Side-chain replacements in a minibinder against a Desulfovibrio DUF1844 protein

The target is a DUF1844 domain-containing protein from Desulfovibrio, or possibly one domain of it: MSQNNCGCHGSKGGPMPEVTFSTFILSLASSALVQLGEVPNPETGRVEQDLLLARHNIDVLEMLRQKTERCLEEQERRLLESILYELRMKYVIKCGPDCEKKTAESSAG

The starting design is an 82-residue minibinder: PPSPMTLLFFAFFAFQGPDEPVDAMERVLEAAARDRRNSREDRRKAREMLAIFRRFKRKRQKGITPKEQVQYIRQILAVVLQ

Backbone model:
């Protein structure tokens, strides 16, 4: 019962947003954007690119779409669809025509 | 140029972080509102997002709750998803 009375995670900025389905999937999408190199990594301050991990996060969002297929409010469904469309477009642009090849080479060497 | 969805992601990141990303985000929204490579509709969305973001900055300085943060996020979502 003694949870949420410690400010150990907060910076001096603002509080974390309340957890809703929309804020949750926005958090996942933000992680993917960092891994795509669209946003600096907040921990390092640098633009990094990890297309394998970005793809993993996009796959998580796709899995969520499938698991929630008939459960979402219209606005939530439109947001998730728009997130997936945007992230896949950025992924393809960043990865280029050899996208599947690059992902496999990172894994297999 | 960043799409309204990309601007949404940048704004959401700024909601969670320290003040430096907030100032950078304001500049990004100002640039998007003026960038002629964006459609008229996307420039309109950027202007509306900028207005909401500026209200968020002011409220944050006076003290903001997690529920209030979600209300600003929902306002930006409504603009982006139009």

The site combines a helical surface with a loop near the target's N-terminus. Binder helix 1 lies against target Leu26, Ala29, Leu33 and Ile83, while binder Ser3 and Thr6 hydrogen-bond to target Glu86 and Lys90. Binder helix 4 follows the target loop from Pro15 to Glu18 and extends to target Leu79. All structures and binding changes here are computed by a model that assesses predicted interfaces; none is measured. Each round makes replacements in the best binder so far, called the reference.

Round 1. As far as binding the target goes, p.Phe12Ile is predicted to be strongly detrimental. In the reference, this helix 1 ring rests against target Thr23, Leu26 and Ser27. The variant cannot be placed reliably on the target, so its contacts are unknown. A shorter, beta-branched side chain plausibly cannot cover the same surface.

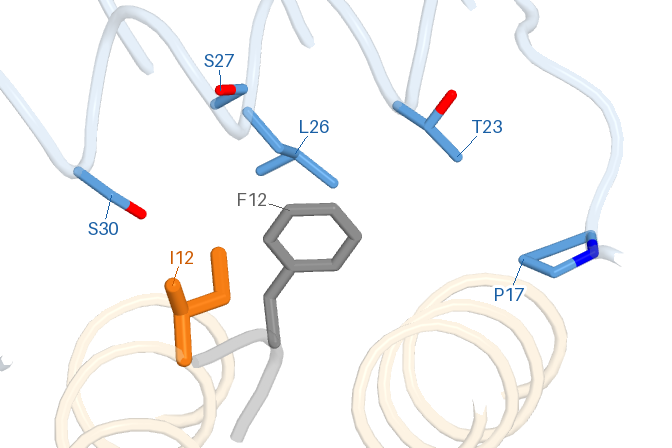
Close-up of p.Phe12Ile, with the old side chain gray, the new one orange, and target residues including Thr23, Leu26 and Ser27 blue. Each close-up shows one of several predicted models, with close polar atoms joined by dashes; some don't hold up in repeat predictions, and the text doesn't count them.

Round 2. The replacement p.Pro66Ile likely disfavors complex formation, by a large computed margin. Binder Pro66 starts helix 4, touching target Pro15 and Glu18 and sharing a backbone hydrogen bond with the latter. Isoleucine yields no trustworthy arrangement of the complex. Proline's constrained backbone may hold this end of the helix in a shape that suits the target loop.

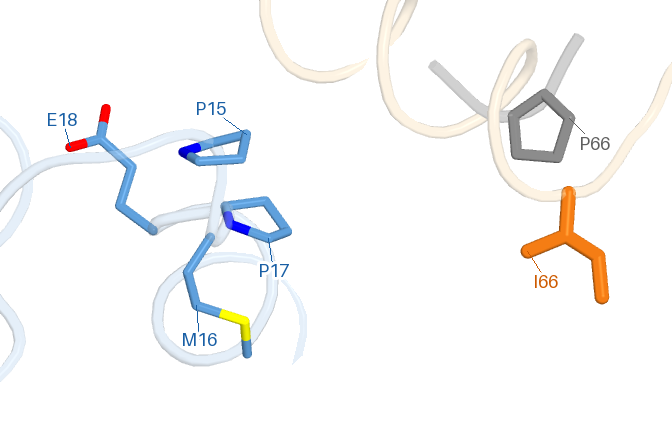
The p.Pro66Ile replacement beside target Pro15, Met16, Pro17 and Glu18.

Round 3. The binder with p.Leu81Glu is predicted to underperform the reference. Binder Leu81, at the far end of helix 4, meets target Leu79, whereas the variant's placement is uncertain. Putting a carboxylate against leucine would cost hydration and sacrifice a hydrophobic contact, which may explain the loss.

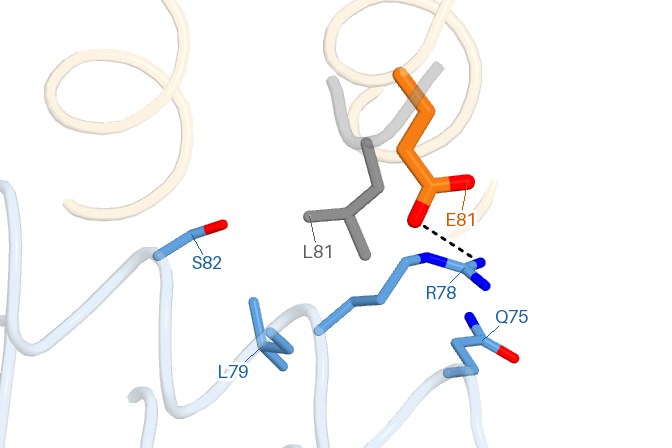
The p.Leu81Glu replacement with target Gln75, Arg78, Leu79 and Ser82.

Round 4. For predicted binding, p.Phe9Leu is highly beneficial, and it becomes part of the reference. The helix 1 phenylalanine touches target Leu26, Ala29, Leu33 and Ile83. Leucine keeps the Ala29 contact and makes a backbone hydrogen bond to target Ser30. Elsewhere, binder Phe12 and Pro66 reach target Pro17 as binder Gln16 leaves it, and binder Gly17 pairs its backbone with target Gly14. The ring touches more residues, but the smaller side chain may let the whole binder settle better.

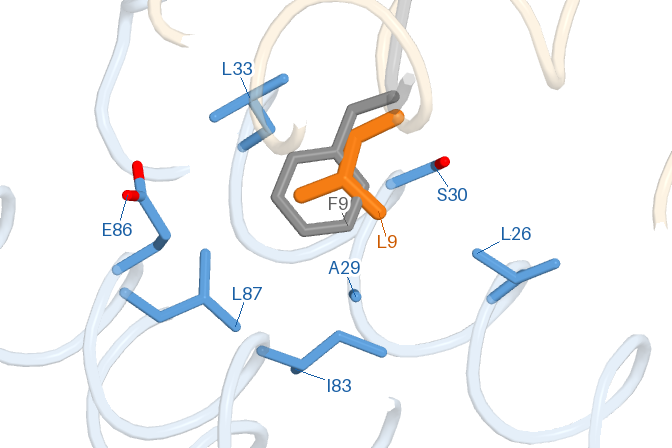
The p.Phe9Leu replacement among target Leu26, Ala29, Ser30, Leu33 and Ile83.

Round 5. The combination p.Phe15Tyr/p.Ile64Leu/p.Pro66Met is expected to disfavor complex formation severely. All three positions face the target loop: binder Phe15 grazes it, binder Ile64 meets target Pro15, and binder Pro66 engages target Pro15, Pro17 and Glu18. The model finds no dependable fit for the variant. Losing proline is a reasonable suspect given round 2, but the effects cannot be separated.

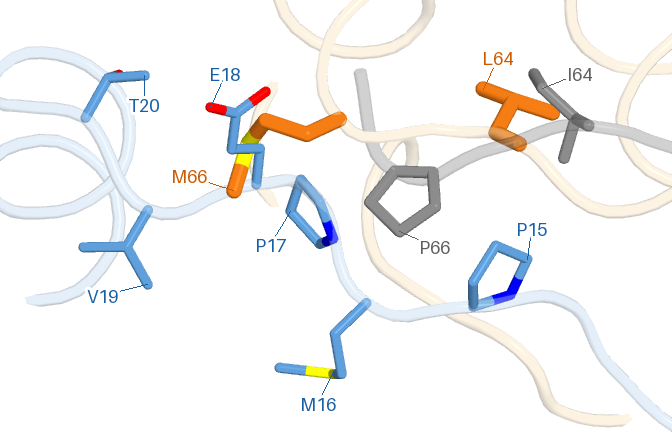
The p.Ile64Leu/p.Pro66Met replacements laid onto the earlier design's pose, beside target Pro15 through Thr20.

Round 6. The binder with p.Phe10Met/p.Phe13Leu/p.Phe15Met outbinds the reference in the model, and all three replacements carry forward. Binder Met10 preserves the contact with target Val39. Binder Leu13 touches target Ser30, where the ring also reaches Val34 and Pro42, and Met15 trades a glancing loop contact for no consistent one. The hydrogen bond from binder Leu9 disappears, as do contacts from binder Arg60 to target Gly13 and binder Pro66 to target Pro15. These losses do not explain the gain. Less bulk on helix 1 may help, though no single replacement can take the credit.

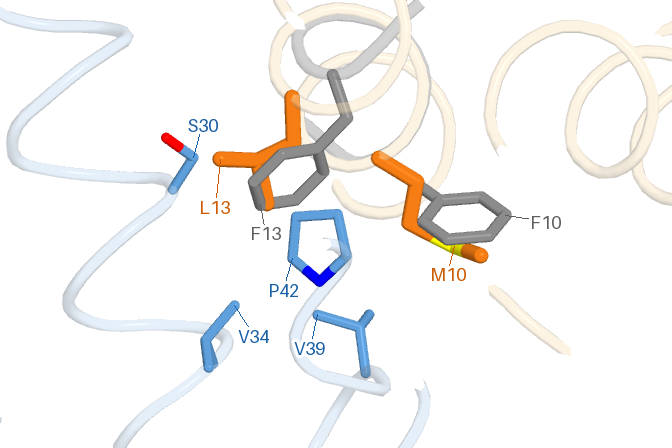
The p.Phe10Met/p.Phe13Leu replacements with target Ser30, Val34, Val39 and Pro42.

Round 7. In terms of computed binding, p.Val70Ala is beneficial, and it joins the reference. Both side chains sit on helix 4 against target Glu18, but with alanine, binder Pro66 regains target Pro15. Alanine is smaller and favors helices more than valine does, so it may seat this segment more comfortably against the loop.

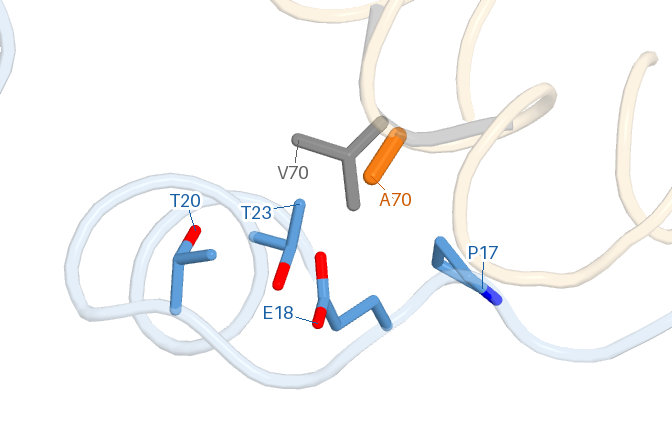
The p.Val70Ala replacement near target Pro17, Glu18, Thr20 and Thr23.

Round 8. The model suggests that p.Ile73His disfavors complex formation. Binder Ile73, on helix 4, bridges target Pro17 and Thr23, whereas histidine contacts target Leu26. Binder Pro66 loses target Pro17 and its backbone bond to Glu18, and binder Met5 loses target Ile83. A new salt bridge from binder Arg74 to target Glu18 apparently cannot compensate for the looser hold on the loop.

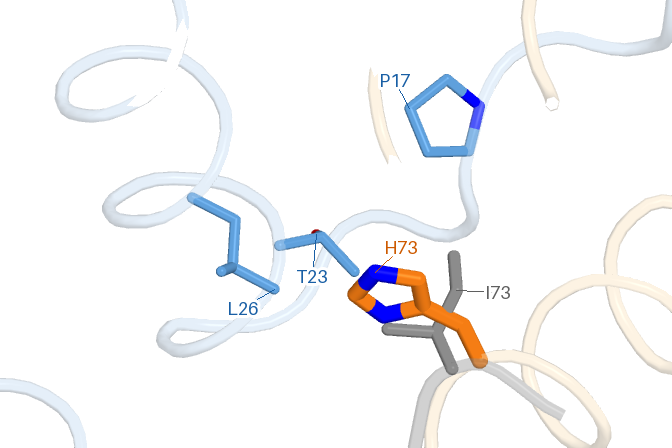
The p.Ile73His replacement with target Pro17, Thr23 and Leu26.

Round 9. The binder with p.Thr65Tyr roughly matches the reference in predicted binding and is not kept. Binder Thr65, in the loop before helix 4, only brushes target Pro15, and tyrosine finds no lasting partner. Binder Pro66 also loses target Pro15, seemingly at little cost.

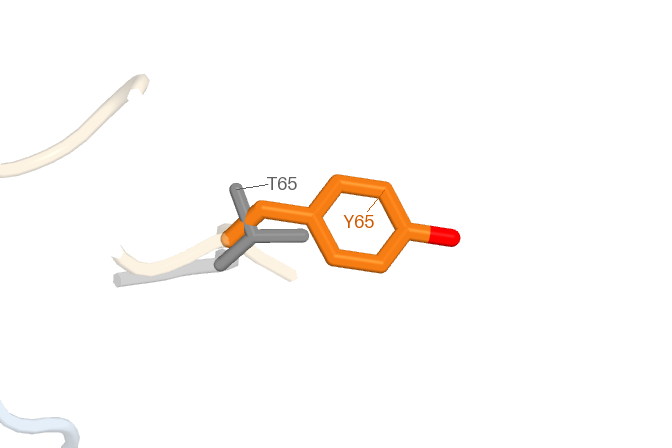
The p.Thr65Tyr replacement, with no target residue close enough to draw.

Round 10. Where binding is concerned, p.Arg74His is predicted to be about neutral, so arginine stays. This helix 4 arginine hydrogen-bonds to target Gln75, while histidine bonds to target Thr20. The exchange may be even, or neither bond may contribute much.

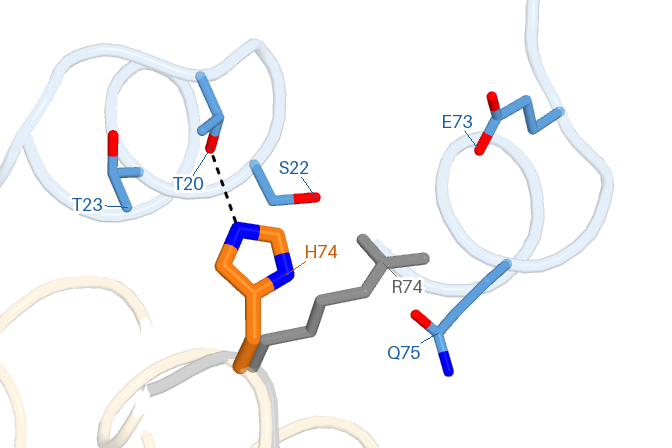
The p.Arg74His replacement near target Thr20, Ser22, Thr23, Glu73 and Gln75.

Round 11. The combination p.Thr65Ile/p.Arg74Leu/p.Leu77Gln is expected to leave complex formation essentially unaffected, and the reference stands. Binder Ile65 has no persistent contact, and Leu74 merely skims target Gln75 in place of arginine's hydrogen bond. Binder position 77 switches from target Gln75 to Leu79. Together with rounds 9 and 10, this suggests a tolerant rim, although opposing effects could cancel.

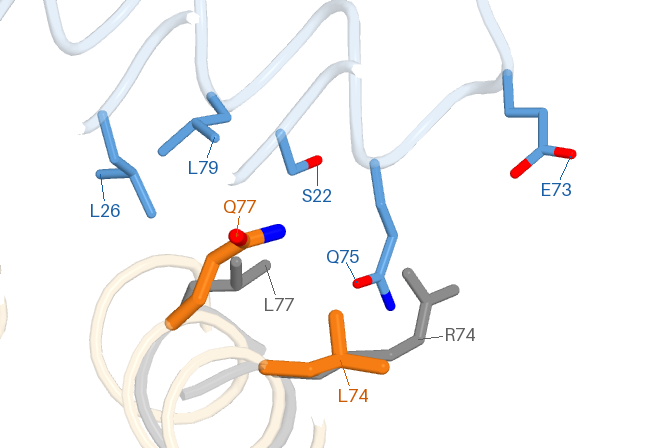
The p.Arg74Leu/p.Leu77Gln replacements with target residues including Gln75 and Leu79.

Round 12. The binder with p.Leu9Tyr/p.Arg60Gln/p.Lys67Arg is predicted to fall far short of the reference. Binder Leu9 here touches target Ala29 and Leu33. Tyrosine adds target Leu26 and Ile83, recreating the starting phenylalanine's contacts, while binder Met5 loses target Leu79. Binder position 60 stays marginal to target Gly14, and Arg67 has less contact with target Glu18 than lysine does. An oversized ring at position 9 would agree with round 4, but is not isolated here.

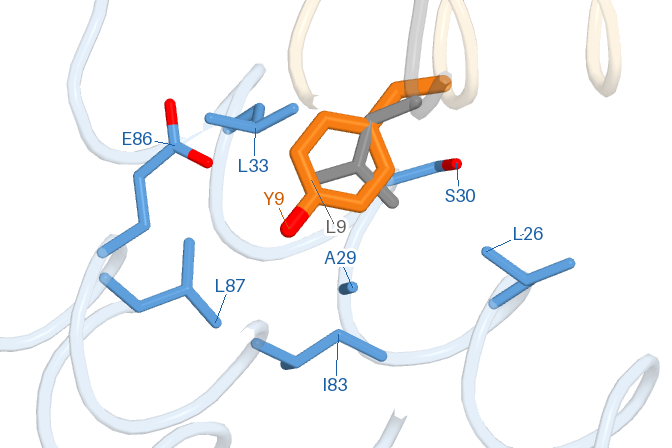
The p.Leu9Tyr replacement among target Leu26, Ala29, Leu33 and Ile83.

Round 13. For modelled binding, p.Ile73Met is detrimental. Methionine gives up isoleucine's contacts with target Pro17 and Thr23 and only grazes Leu26. Binder Pro66 and Gln69 both lose target Pro17, and the backbone bond to target Glu18 goes too. Since methionine is also hydrophobic, isoleucine's compact, branched shape seems to matter.

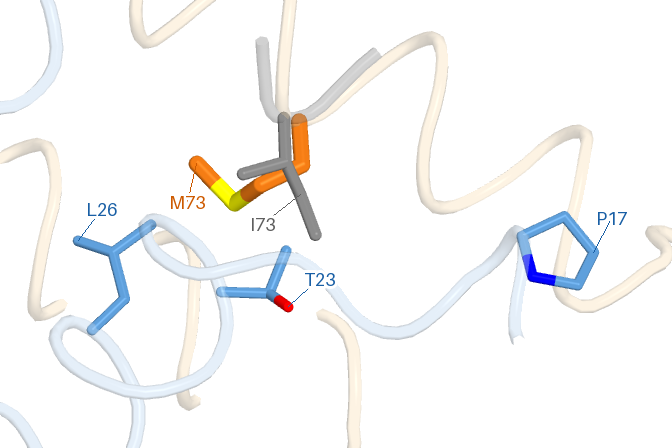
The p.Ile73Met replacement beside target Pro17, Thr23 and Leu26.

Round 14. The combination p.Met10Leu/p.Leu13Phe/p.Gln16Tyr likely disfavors complex formation, with a large predicted loss. Binder Leu10 has a fainter contact with target Val39 than methionine does, and Phe13 leaves target Ser30 to lie against Val34, Val39 and Pro42. Binder Tyr16 covers target Pro15 through Pro17 but lacks glutamine's backbone bond to target Gly14. Although binder Leu9 gains target Ile83, binder Pro66 and Gln69 lose their hydrogen bonds to the loop, and Pro66 leaves target Pro17. The added bulk may push loop and binder out of register.

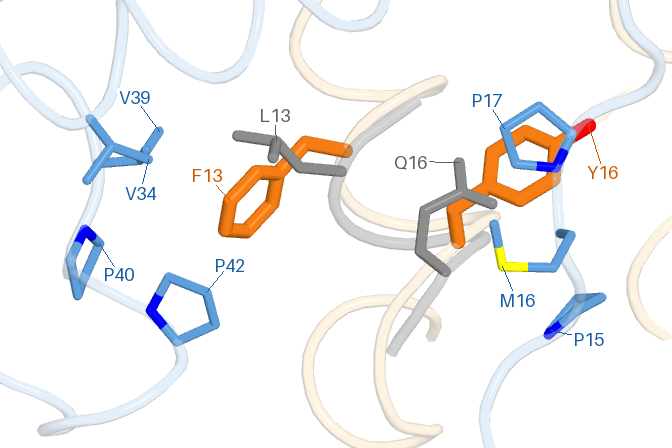
The p.Leu13Phe/p.Gln16Tyr replacements with target Pro15 through Pro17, Val34, Val39 and Pro42.

Round 15. The binder with p.Leu9Phe/p.Leu13Lys/p.Ile73Leu greatly underperforms the reference in the model. Binder Phe9 resumes its broad contacts and makes a backbone hydrogen bond to target Ser30. Binder Lys13 keeps target Ser30 but swaps Val34 for Pro42, bringing charge to a largely nonpolar patch. Binder Leu73 leaves target Pro17 and Thr23 for Leu26, and binder Pro66 loses the same loop interactions as in rounds 8 and 13. Any of the three could contribute.

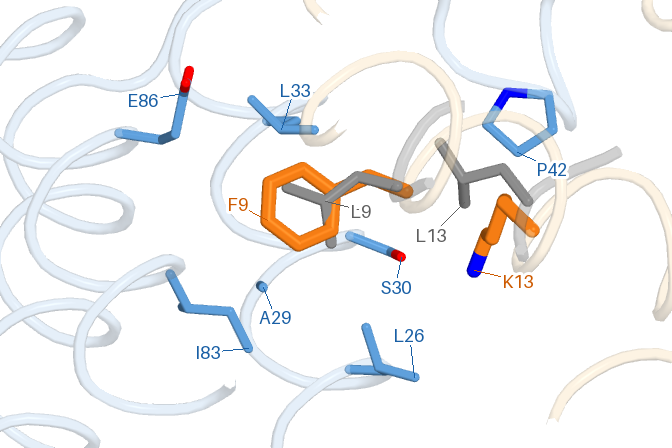
The p.Leu9Phe/p.Leu13Lys replacements with target Leu26, Ala29, Ser30, Leu33, Pro42 and Ile83.

Round 16. As far as predicted binding goes, p.Leu9Gly is detrimental. Glycine forms a backbone hydrogen bond to target Ser30, and binder Gln16 gains target Met16, but leucine's contacts with target Ala29 and Leu33 vanish. Removing the side chain probably leaves a gap and may destabilize helix 1.

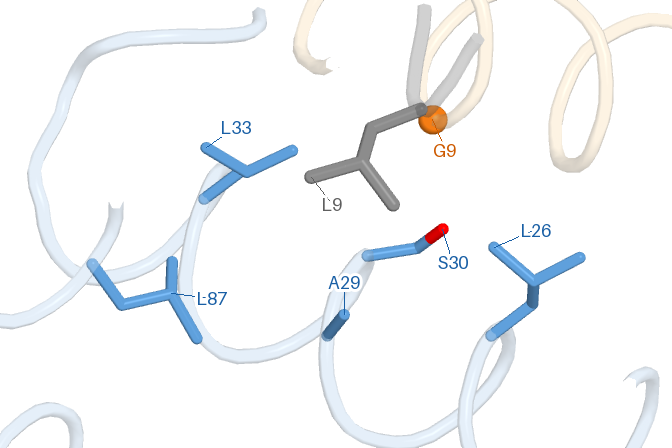
The p.Leu9Gly replacement near target Ala29, Ser30 and Leu33.

The best design overall is the one from round 7, carrying p.Phe9Leu/p.Phe10Met/p.Phe13Leu/p.Phe15Met/p.Val70Ala and predicted to bind far better than the start: PPSPMTLLLMAFLAMQGPDEPVDAMERVLEAAARDRRNSREDRRKAREMLAIFRRFKRKRQKGITPKEQAQYIRQILAVVLQ

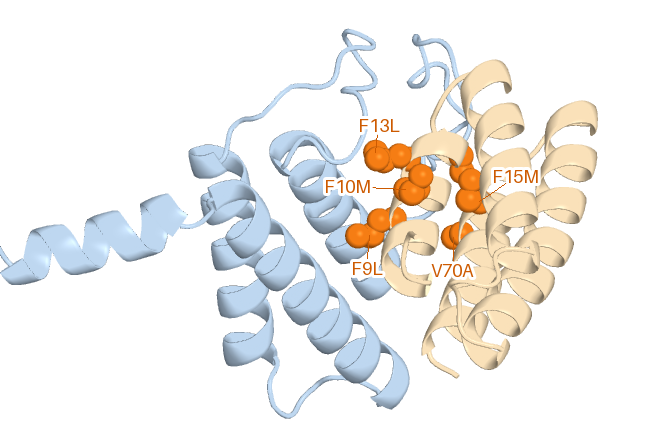
The final complex, with the target pale blue, the binder pale orange, and side chains that differ from the start as orange spheres.

Against the target's helices, the predictions favor a hydrophobic helix 1 with carefully sized side chains. Binder position 9 does best with leucine against target Ala29 and Leu33, while position 12 prefers phenylalanine to isoleucine over target Pro17, Leu26 and Ser27. Binder Met10, Leu13 and Met15 are favored over phenylalanines as a set. Binder Ser3, Met5, Thr6 and Leu8 also sit in the interface but are never varied.

Along the target loop, the predictions favor binder Pro66, a small Ala70 and a beta-branched Ile73, with the hydrogen bonds to the backbone of target Gly14, Pro15 and Glu18 intact. Binder Leu81 supplies a nonpolar partner for target Leu79, while binder positions 65 and 74, and possibly 77, accept varied chemistry. The model argues against an aromatic ring or glycine at 9, glutamate at 81, added aromatic bulk at 13 and 16 together, and replacements that disturb the backbone bond between binder Pro66 and target Glu18.